The site on this target, a barstar (barnase inhibitor) domain-containing protein from Rhodococcus, poses a mixed chemical problem. It offers a β-strand with backbone groups available for pairing, flanked by loops and helices where aromatic side chains lie among charges of both signs. A partner has to replace the water around the polar groups while covering the nonpolar ones. All structures and binding effects described here are computational estimates that only experiments could confirm.

Target sequence: MAREAVFDPTDRDVFNEQRQRFDWSLLQNGTVFRYDTRFQLDSACDRLSGLGYLVHRIDAHAWTSVEDMFDAFSEAMGYQRNYGGSIAAFDDVFADVGTFDFGSDPNATGTVLAVAGYDTLVTLDGHTARAILNVFARQARLAGLYGHPMLCLVESTATDFGPVGGTKVLLGSVWDFPPDPPQPFHDTDLIEFVVRFFSSESELAGHLEMLRTAITDTLVAVGRWEMLPPELAPERISPPPEHRRDELTDNGKRQLWEVSIGVRGDGDFSIVGEEIYDRARHSGIVFGGTESTMYPPDQKYREPFLSRYPTLG

Starting design, a 64-residue minibinder: MRRVIGLTIRVDYFKDDDGNEVATLIVYIEYDGQVLVYRRTFSDDEELKRVMRRFQNNWRELSR

Backbone model:
Amino acid sequence: MAREAVFDPTDRDVFNEQRQRFDWSLLQNGTVFRYDTRFQLDSACDRLSGLGYLVHRIDAHAWTSVEDMFDAFSEAMGYQRNYGGSIAAFDDVFADVGTFDFGSDPNATGTVLAVAGYDTLVTLDGHTARAILNVFARQARLAGLYGHPMLCLVESTATDFGPVGGTKVLLGSVWDFPPDPPQPFHDTDLIEFVVRFFSSESELAGHLEMLRTAITDTLVAVGRWEMLPPELAPERISPPPEHRRDELTDNGKRQLWEVSIGVRGDGDFSIVGEEIYDRARHSGIVFGGTESTMYPPDQKYREPFLSRYPTLG
Amino acid sequence: MRRVIGLTIRVDYFKDDDGNEVATLIVYIEYDGQVLVYRRTFSDDEELKRVMRRFQNNWRELSR
């Protein structure tokens, strides 16, 4: 049976649906990802398995040596131990997975290598931990030429593997909650709204005035939310790695700033926040992000908000 | 017993490797001793807004 394309950009309706899938949410950004928790890794694996991926699940947390790693990979992916007994051999292993020699299925959507407890390997041999991810990323790129999506997912708290396949290892998509979700609260009249934006020292006063105008104009137009004192007080913050690109920082001439406002009212504030964003960006402000925090009506949980945003009596 | 004590809806805006504008939605739900996290990157503003709206109104029924 001929292998079908996983994503077909020549059929607009089909491609639009395919781009809403969990696997697209990863593959559009790379082939190697990390997750903070075992639950997040497992839920990602379950979603990929539900999309037809062949998923190899390896648990590294009990490893005591790099030889345990070689044994685990050989057993999980079904190749002979002598074939992959070195780091250099992983280049051949992942290439053979990519060409459907072993550890993969041409009738599956693609192949996933998932390693729980990856920090154990980082502790045992950090060089090896990074080298394996790099080899995987290289071979996954080649497998893409064959129409074979390949993903490597690791549970790790390590924030710096160095470049893997020329890019940073990003956090993967998380679409699931653990069992026993919390009970929602429906009513909140207090929201802290945060805007993060790029600006230079010389542009900051102008950008703040544009932002203040966008906020106040939107709140007046809606009529259901009011801004609480104090006024906007910008704070410089360290941008996350993805925000350090030259076009966002204007080659280092702009820093990331954060302002917070307290608002009181009712209704769907996320739509109000998007309207503020739309108004402000037409003035040339480069946004880093927005954030809305909703406070429950319970007095115990409102006191921190009220101490930061005291209301008029 | 655990109850919700906070809901945070965060959007980070950036550009992908091809220069397209993308947004990552991160939702934090805080309850006694734990934080649940939802994280999804969107390239379509309309879909982002639809998911954000559903989170604020009926977060238990958001797509899986």
């Amino acid at each position: 049976m001929a292998r079908e394309a996983v994503f077909d950009p020549t059929d607009r309706d089909v491609f639009n649906e395919q781009r809403q899938r969990f696997d697209w949410s990863l593959l559009q950004n790379g082939t190697v990802f990390r997750y903070d928790t075992r639950f997040q890794l497992d839920s990602a694996c379950d979603r990929l398995s539900g999309l037809g991926y062949l998923v190899h699940r390896i648990d590294a947390h009990a490893w005591t040596s790099v030889e345990d790693m070689f044994d685990a990979f050989s057993e999980a992916m079904g190749y002979q131990r002598n074939y992959g007994g070195s780091i250099a051999a992983f280049d051949d292993v992942f290439a053979d997975v990519g060409t459907f020699d072993f550890g993969s299925d041409p009738n599956a959507t693609g192949t996933v290598l998932a390693v729980a407890g990856y920090d154990t390997l980082v502790t045992l041999d950090g060089h090896t931990a990074r080298a394996i991810l790099n080899v995987f990323a290289r071979q996954a790129r080649l497998a893409g030429l064959y129409g074979h999506p390949m993903l490597c997912l690791v549970e790790s708290t390590a924030t710096d593997f160095g470049p893997v396949g020329g890019t940073k290892v990003l956090l993967g998509s998380v679409w699931d909650f653990p069992p026993d979700p919390p009970q929602p609260f429906h009513d909140t009249d207090l929201i802290e709204f945060v805007v993060r934006f790029f600006s230079s020292e010389s542009e900051l006063a102008g950008h703040l005035e544009m932002l203040r105008t966008a906020i106040t104009d939107t709140l007046v137009a809606v009529g259901r939310w009011e801004m609480l004192p104090p006024e906007l007080a910008p704070e410089r913050i360290s941008p996350p790695p993805e925000h350090r690109r030259d076009e966002l920082t204007d080659n280092g001439k702009r820093q990331l700033w954060e302002v917070s406002i307290g608002v009181r009212g009712d209704g769907d504030f996320s739509i109000v926040g998007e309207e503020i964003y739309d108004r402000a960006r037409h003035s040339g402000i480069v946004f880093g992000g927005t954030e809305s925090t909703m406070y429950p009506p319970d007095q115990k949980y409102r006191e921190p908000f009220l101490s930061r945003y005291p209301t008029l009596g | 017993m655990r109850r919700v004590i906070g809901l945070t809806i965060r959007v980070d805006y950036f550009k992908d490797d091809d220069g397209n504008e993308v947004a990552t939605l991160i939702v934090y739900i805080e309850y006694d001793g734990q934080v649940l996290v939802y994280r999804r990157t969107f390239s379509d503003d309309e879909e982002l807004k639809r998911v954000m709206r559903r989170f604020q109104n009926n977060w238990r029924e958001l797509s899986r």

The first strand of the starting binder runs alongside target residues G288 to M294, joined to them by backbone hydrogen bonds. Two further strands and a helix complete the fold. Every swap is made in the binder, and each trial is compared with the parent sequence, the best design up to that point.

## Trial 1

The swaps are R10A/L36E/R40F/E47R. Binder R10 lies against target E291 and near the like charge of target R196. L36 rests on target F177, P178 and P182, R40 leans on target W175, and E47 only grazes target Q20.

Computed binding goes down sharply, and the starting design remains the parent sequence. The variant cannot be placed reliably on the target, so its contacts are unknown. Bringing a carboxylate to the nonpolar patch beside position 36 may be costly, but the swaps cannot be judged separately.

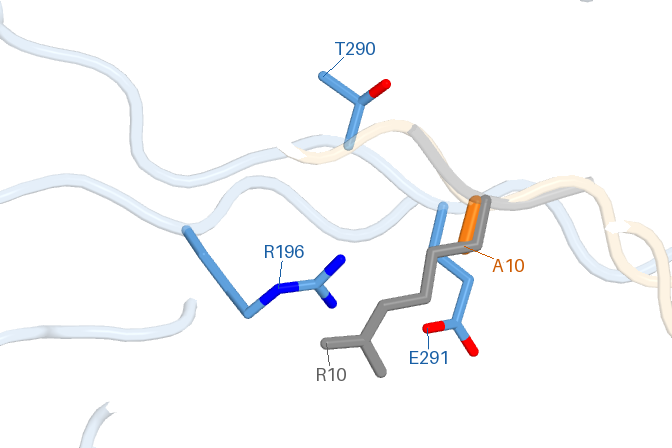
R10A is shown on the earlier design's pose near target R196, T290 and E291, with the old side chain gray, the new one orange and target residues blue. Dashes in these pictures mark polar contacts in a single prediction; the text follows the consensus of the predictions, so the two can differ.

## Trial 2

In R39G/R53Q/R60K/R64D, the most engaged of the old residues is R39, which contacts target L171 and V174 and shares a backbone hydrogen bond with the latter. R53 and R64 skim target S270 and R47, respectively, while R60 has no lasting partner.

The variant is inferior by the score and is dropped. In a shifted pose, G39 only brushes target Q20 and W175, K60 meets target F185, and Q53 and D64 stay marginal. Glycine removes a contacting side chain and tends to destabilize strands, which could account for part of the loss.

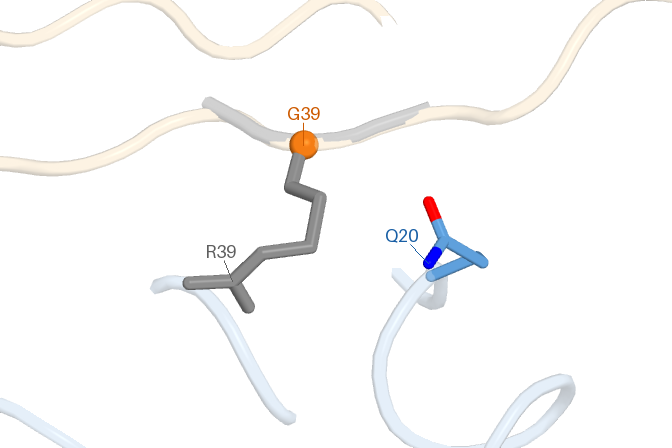
R39G is shown near target Q20, with the old binder overlaid on the new pose.

## Trial 3

This trial makes Y13F/F14Y/V35L/K49F. Y13 sits against target Y277, G288 and G289, and its backbone bonds to target H243 and G288. F14 grazes target H243, V35 has no consistent contact, and K49 lies along target E274 while forming a salt bridge with target D278.

Predicted binding is improved, and all four swaps enter the parent sequence. F13 keeps the tyrosine's contacts and adds target F287. Y14 settles against target E242, L35 lightly touches target N29, and F49 trades the salt bridge for contact with target Y277 while staying on E274. With F13 and F49 both against that tyrosine, better aromatic packing is a plausible cause, although no swap is isolated. The pose also shifts, changing the partners of several unaltered residues.

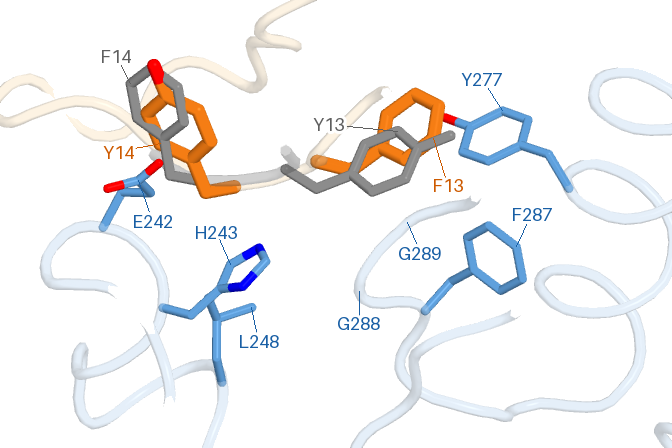
Y13F and F14Y are shown among target E242, H243, Y277, F287 and G288, with the old binder overlaid on the new pose.

## Trial 4

Next comes I9Q/R10N/Y14N/Q56N. I9 pairs through its backbone with target S292 and sets its side chain against target M294. R10 remains by target E291 and R196, Y14 contacts target E242, and Q56 contacts target S270.

The modelled interface deteriorates greatly, so the parent sequence stands. New hydrogen bonds do appear: N10 to target R196, N14 to the backbone of target E242, and N56 to target D268. Q9 keeps its strand pairing but loses the methionine. Such hydrogen bonds must compete with water, and they probably fail to repay the lost nonpolar contact.

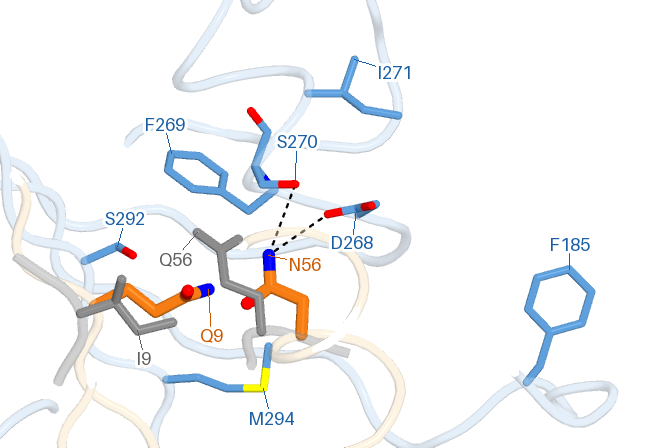
Q56N and I9Q are shown with target D268, S270, S292 and M294.

## Trial 5

R60Q is tested alone. In the current pose, this helix arginine lies against target H186, hydrogen bonds to it, and forms a salt bridge with target D189.

The variant is expected to be a much weaker binder and is set aside. Q60 touches target F185 but neither former partner. Glutamine is shorter and neutral, so the likely cause is the loss of a positive group able to reach the histidine and aspartate together.

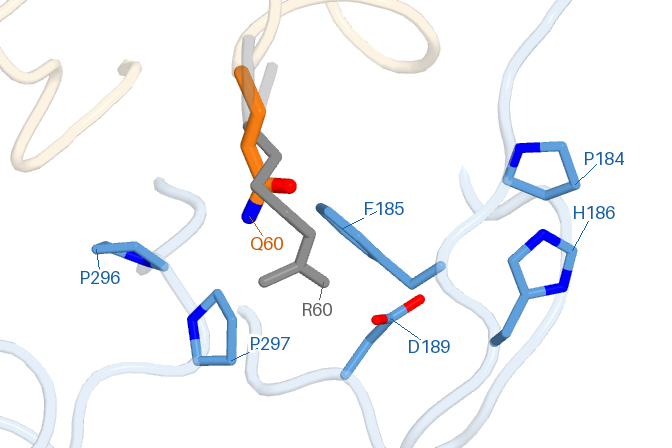
R60Q is shown near target F185, H186 and D189.

## Trial 6

R10N/L36Y/Y38F/F55V alters all three strands' surroundings and the helix. R10 is still beside target E291 and R196, and L36 now only skims target N29 and L171. Y38 rests on target W175, and F55 on target F177.

Predicted binding is reduced, and none of these swaps is kept. The pose moves, with Y36 spreading over target F177, P178, P181 and P182, and F38 reaching both target W175 and F177. N10 again hydrogen bonds to target R196, while V55 loses touch with the target. Losing the ring at 55 or the arginine at 10 may outweigh the added aromatic contact.

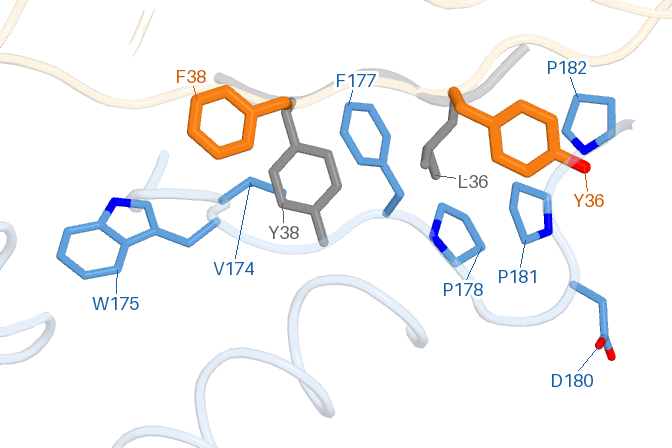
L36Y and Y38F are shown by target W175, F177, P178 and P182, with the old binder overlaid on the new pose.

## Trial 7

The single swap N58V replaces a helix residue that contacts target F177 and hydrogen bonds to target D180.

Computed binding goes down, leaving the parent sequence as it was. V58 meets target V174 instead. Valine cannot supply the side-chain hydrogen bond, and its β-branched shape suits a helix poorly, so either effect could be responsible.

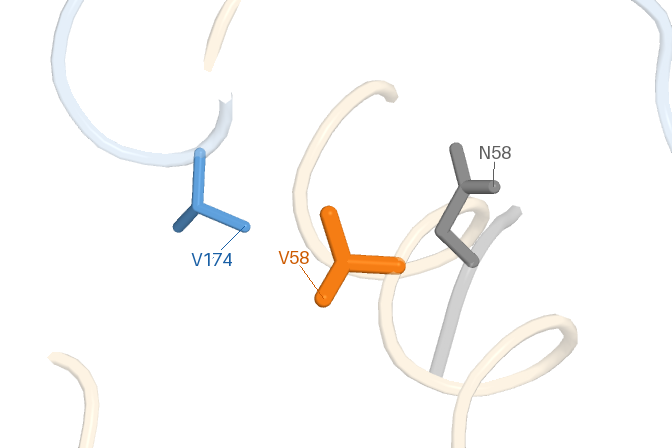
N58V is shown near target V174, with the old binder overlaid on the new pose.

## Trial 8

I9Y changes the first-strand residue that bonds to the backbone of target S292 and lies against target M294.

By the score, this variant is far inferior, and I9 stays. No dependable pose emerges. Tyrosine is larger than isoleucine and carries a hydroxyl, so it may not fit beside the paired strands. Together with the glutamine in trial 4, this suggests that the position prefers a compact, nonpolar side chain.

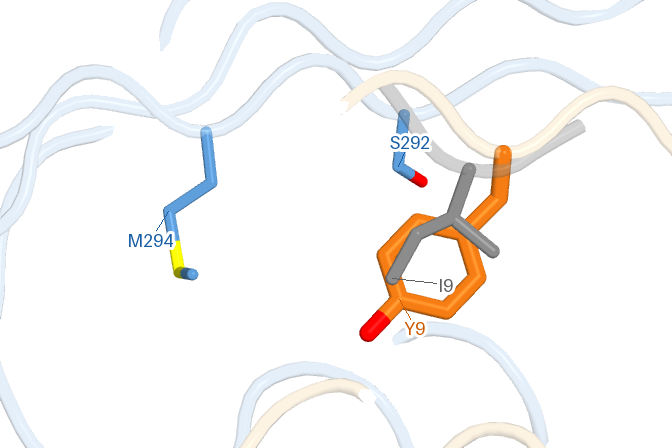
I9Y is shown beside target S292 and M294.

## Trial 9

I29V shortens a second-strand residue that has no persistent target contact in the parent sequence.

Predicted binding is essentially unchanged, and the swap is not adopted. V29 also stays clear of the target, and both residues suit a strand, which probably explains the tolerance. Elsewhere, binder R10 gains a salt bridge with target E291 and binder R2 loses one with target E258, with no evident net effect.

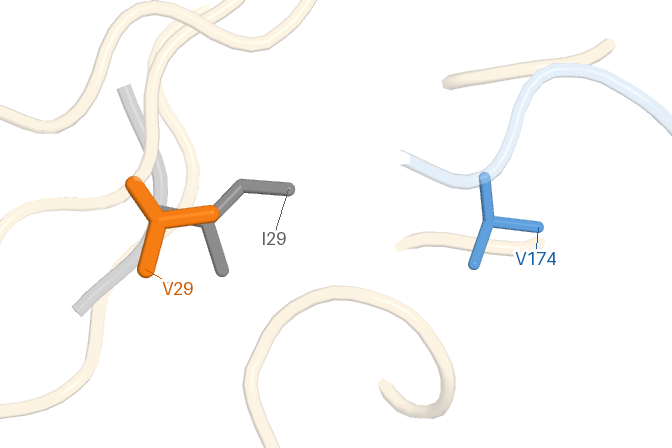
I29V is shown with target V174.

## Trial 10

The swaps here are R2W/L7F/F13M/F55Y. R2 forms salt bridges with target E192 and E258, and L7 pairs with the backbone of target M294. F13 lies among target Y277, F287, G288 and G289, with backbone bonds to target H243 and G288. F55 contacts target F177.

The modelled interface deteriorates, and the parent sequence is retained. In the altered pose, W2 merely grazes target K168, and M13 keeps most of the phenylalanine's neighbours but not its bond to target H243. F7 adds side-chain contact with target M294, and Y55 adds a hydrogen bond to the backbone of target V174. These additions may not make up for the lost salt bridges and the missing ring at 13.

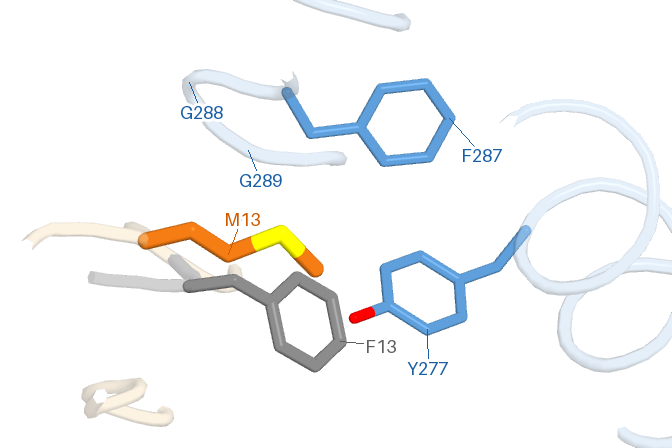
F13M is shown among target Y277, F287, G288 and G289.

## Trial 11

Q56H is made on its own, at a helix position where glutamine rests against target S270.

This design is expected to be a stronger binder, and it becomes the parent sequence. H56 keeps the contact with target S270 and also reaches target M294. A modest, flat ring with polar nitrogens plausibly suits a spot between a serine and a methionine. Binder E21 also gains a salt bridge with target R281, so part of the benefit may be indirect.

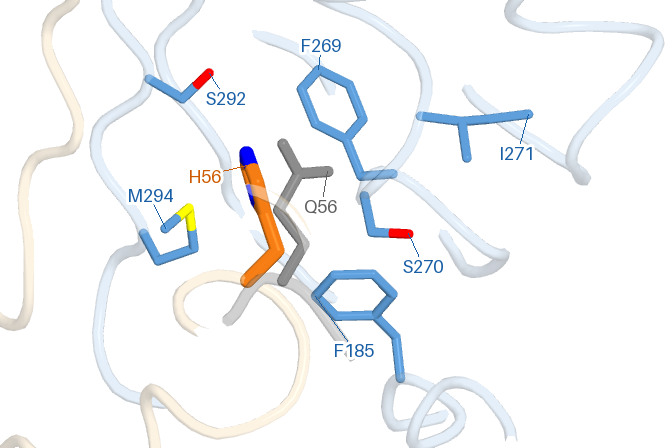
Q56H is shown with target F269, S270, S292 and M294.

## Trial 12

L7I/E21D/L36M/H56W follows. L7 pairs with the backbone of target M294, and E21 forms its salt bridge with target R281. L36 now contacts target N29 and L170, while H56 spans target S270 and M294.

Computed binding falls steeply, and the swaps are discarded. I7 preserves the pairing, D21 no longer reaches the target, and M36 moves to target L171. W56 contacts a broad patch of target I191, F269, S270, S292 and M294, but the pose shifts and binder I9 parts from the methionine. The bulky indole may displace useful contacts, though the lost salt bridge could matter as well.

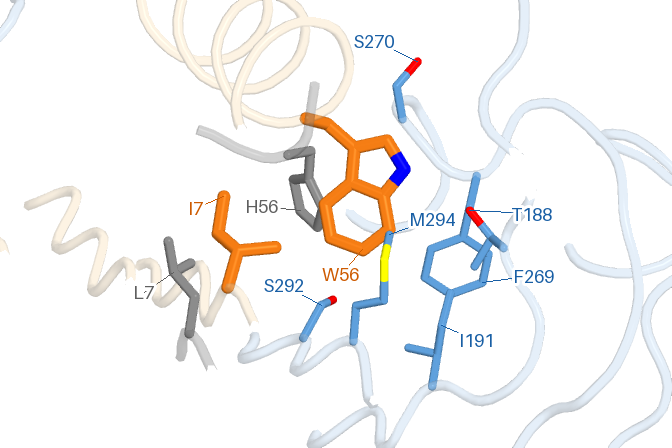
H56W and L7I are shown with target I191, F269, S270, S292 and M294.

## Trial 13

In E21W/E30V/R40L/N58S, the old E21 pairs with target R281 and E30 just touches target Y301. R40 lies on target W175, near the like charge of target R47. N58 has no stable contact in this parent sequence.

Predicted binding is greatly reduced, so nothing is carried forward. W21 only skims target Y277, V30 is out of contact, and L40 turns to target Q20. S58 touches target F177 and bonds to the backbone of target V174. Both position 40 and binder Y38 leave target W175. Uncovering that tryptophan and losing the salt bridge at 21 probably cost more than easing the charge repulsion returns.

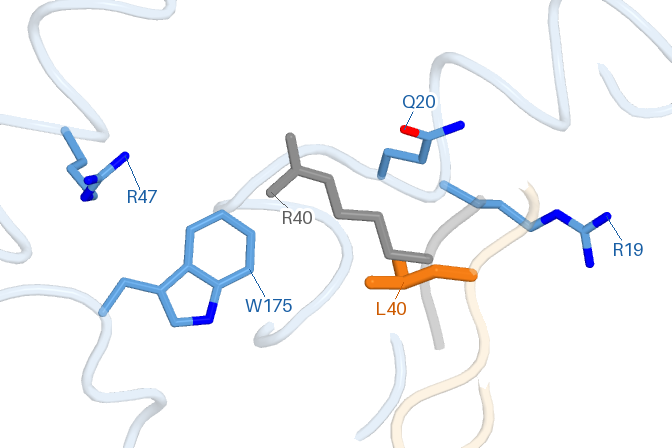
R40L is shown near target R19, Q20, R47 and W175.

## Trial 14

E47D removes one methylene from a helix residue that makes no sustained contact with the target.

The variant is expected to be a far weaker binder, and E47 is retained. D47 is likewise out of contact, so its own interactions do not explain the drop. Binder D45 loses its hold on target Y277 and binder E21 loses target R281, which hints at an indirect effect.

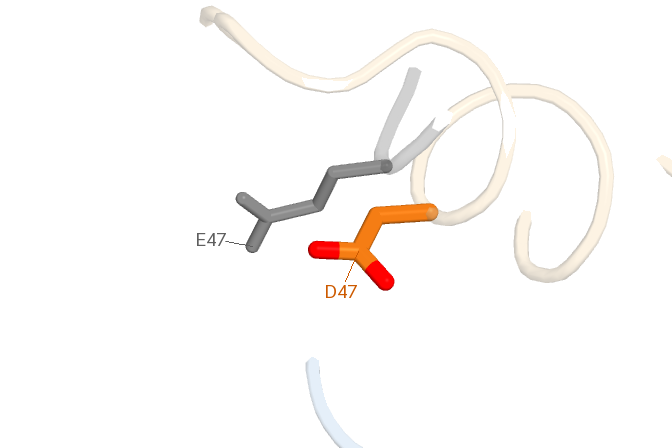
E47D is shown with no target residue close enough to be drawn.

## What the target asks of a binder

The best design is that of trial 11, carrying Y13F/F14Y/V35L/K49F/Q56H. Its predicted binding is greatly improved over the start, and its interface is modelled with confidence.

Final sequence: MRRVIGLTIRVDFYKDDDGNEVATLIVYIEYDGQLLVYRRTFSDDEELFRVMRRFHNNWRELSR

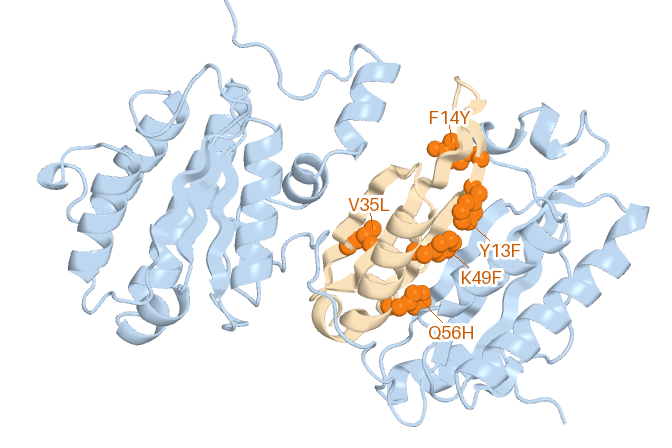
The whole final complex is shown with the target pale blue, the binder pale orange and the side chains that differ from the start as orange spheres.

The predictions favor a binder whose positions 7, 9, 11 and 13 pair through their backbone with target M294, S292, T290 and G288. Around this strand, they favor isoleucine at 9 and a medium-sized ring, histidine, at 56, both against target M294. Aromatic residues at 13 and 49 flank target Y277, and Y14 meets target E242, although these swaps are supported only as a group.

Among the charged contacts, the clearest preference is for arginine at 60, facing target H186 and D189. Less directly, the predictions favor glutamate at 21 for target R281, and Y38 and R40 to cover target W175.

The changes to avoid on this evidence are a bulky or polar residue at 9, a neutral glutamine at 60, valine at 58 and, less certainly, tryptophan at 56. Added contacts do not guarantee better predicted binding, and a residue without contacts is not always free to change: position 29 tolerates a shorter side chain, whereas at 47 the predictions strongly favor glutamate over aspartate.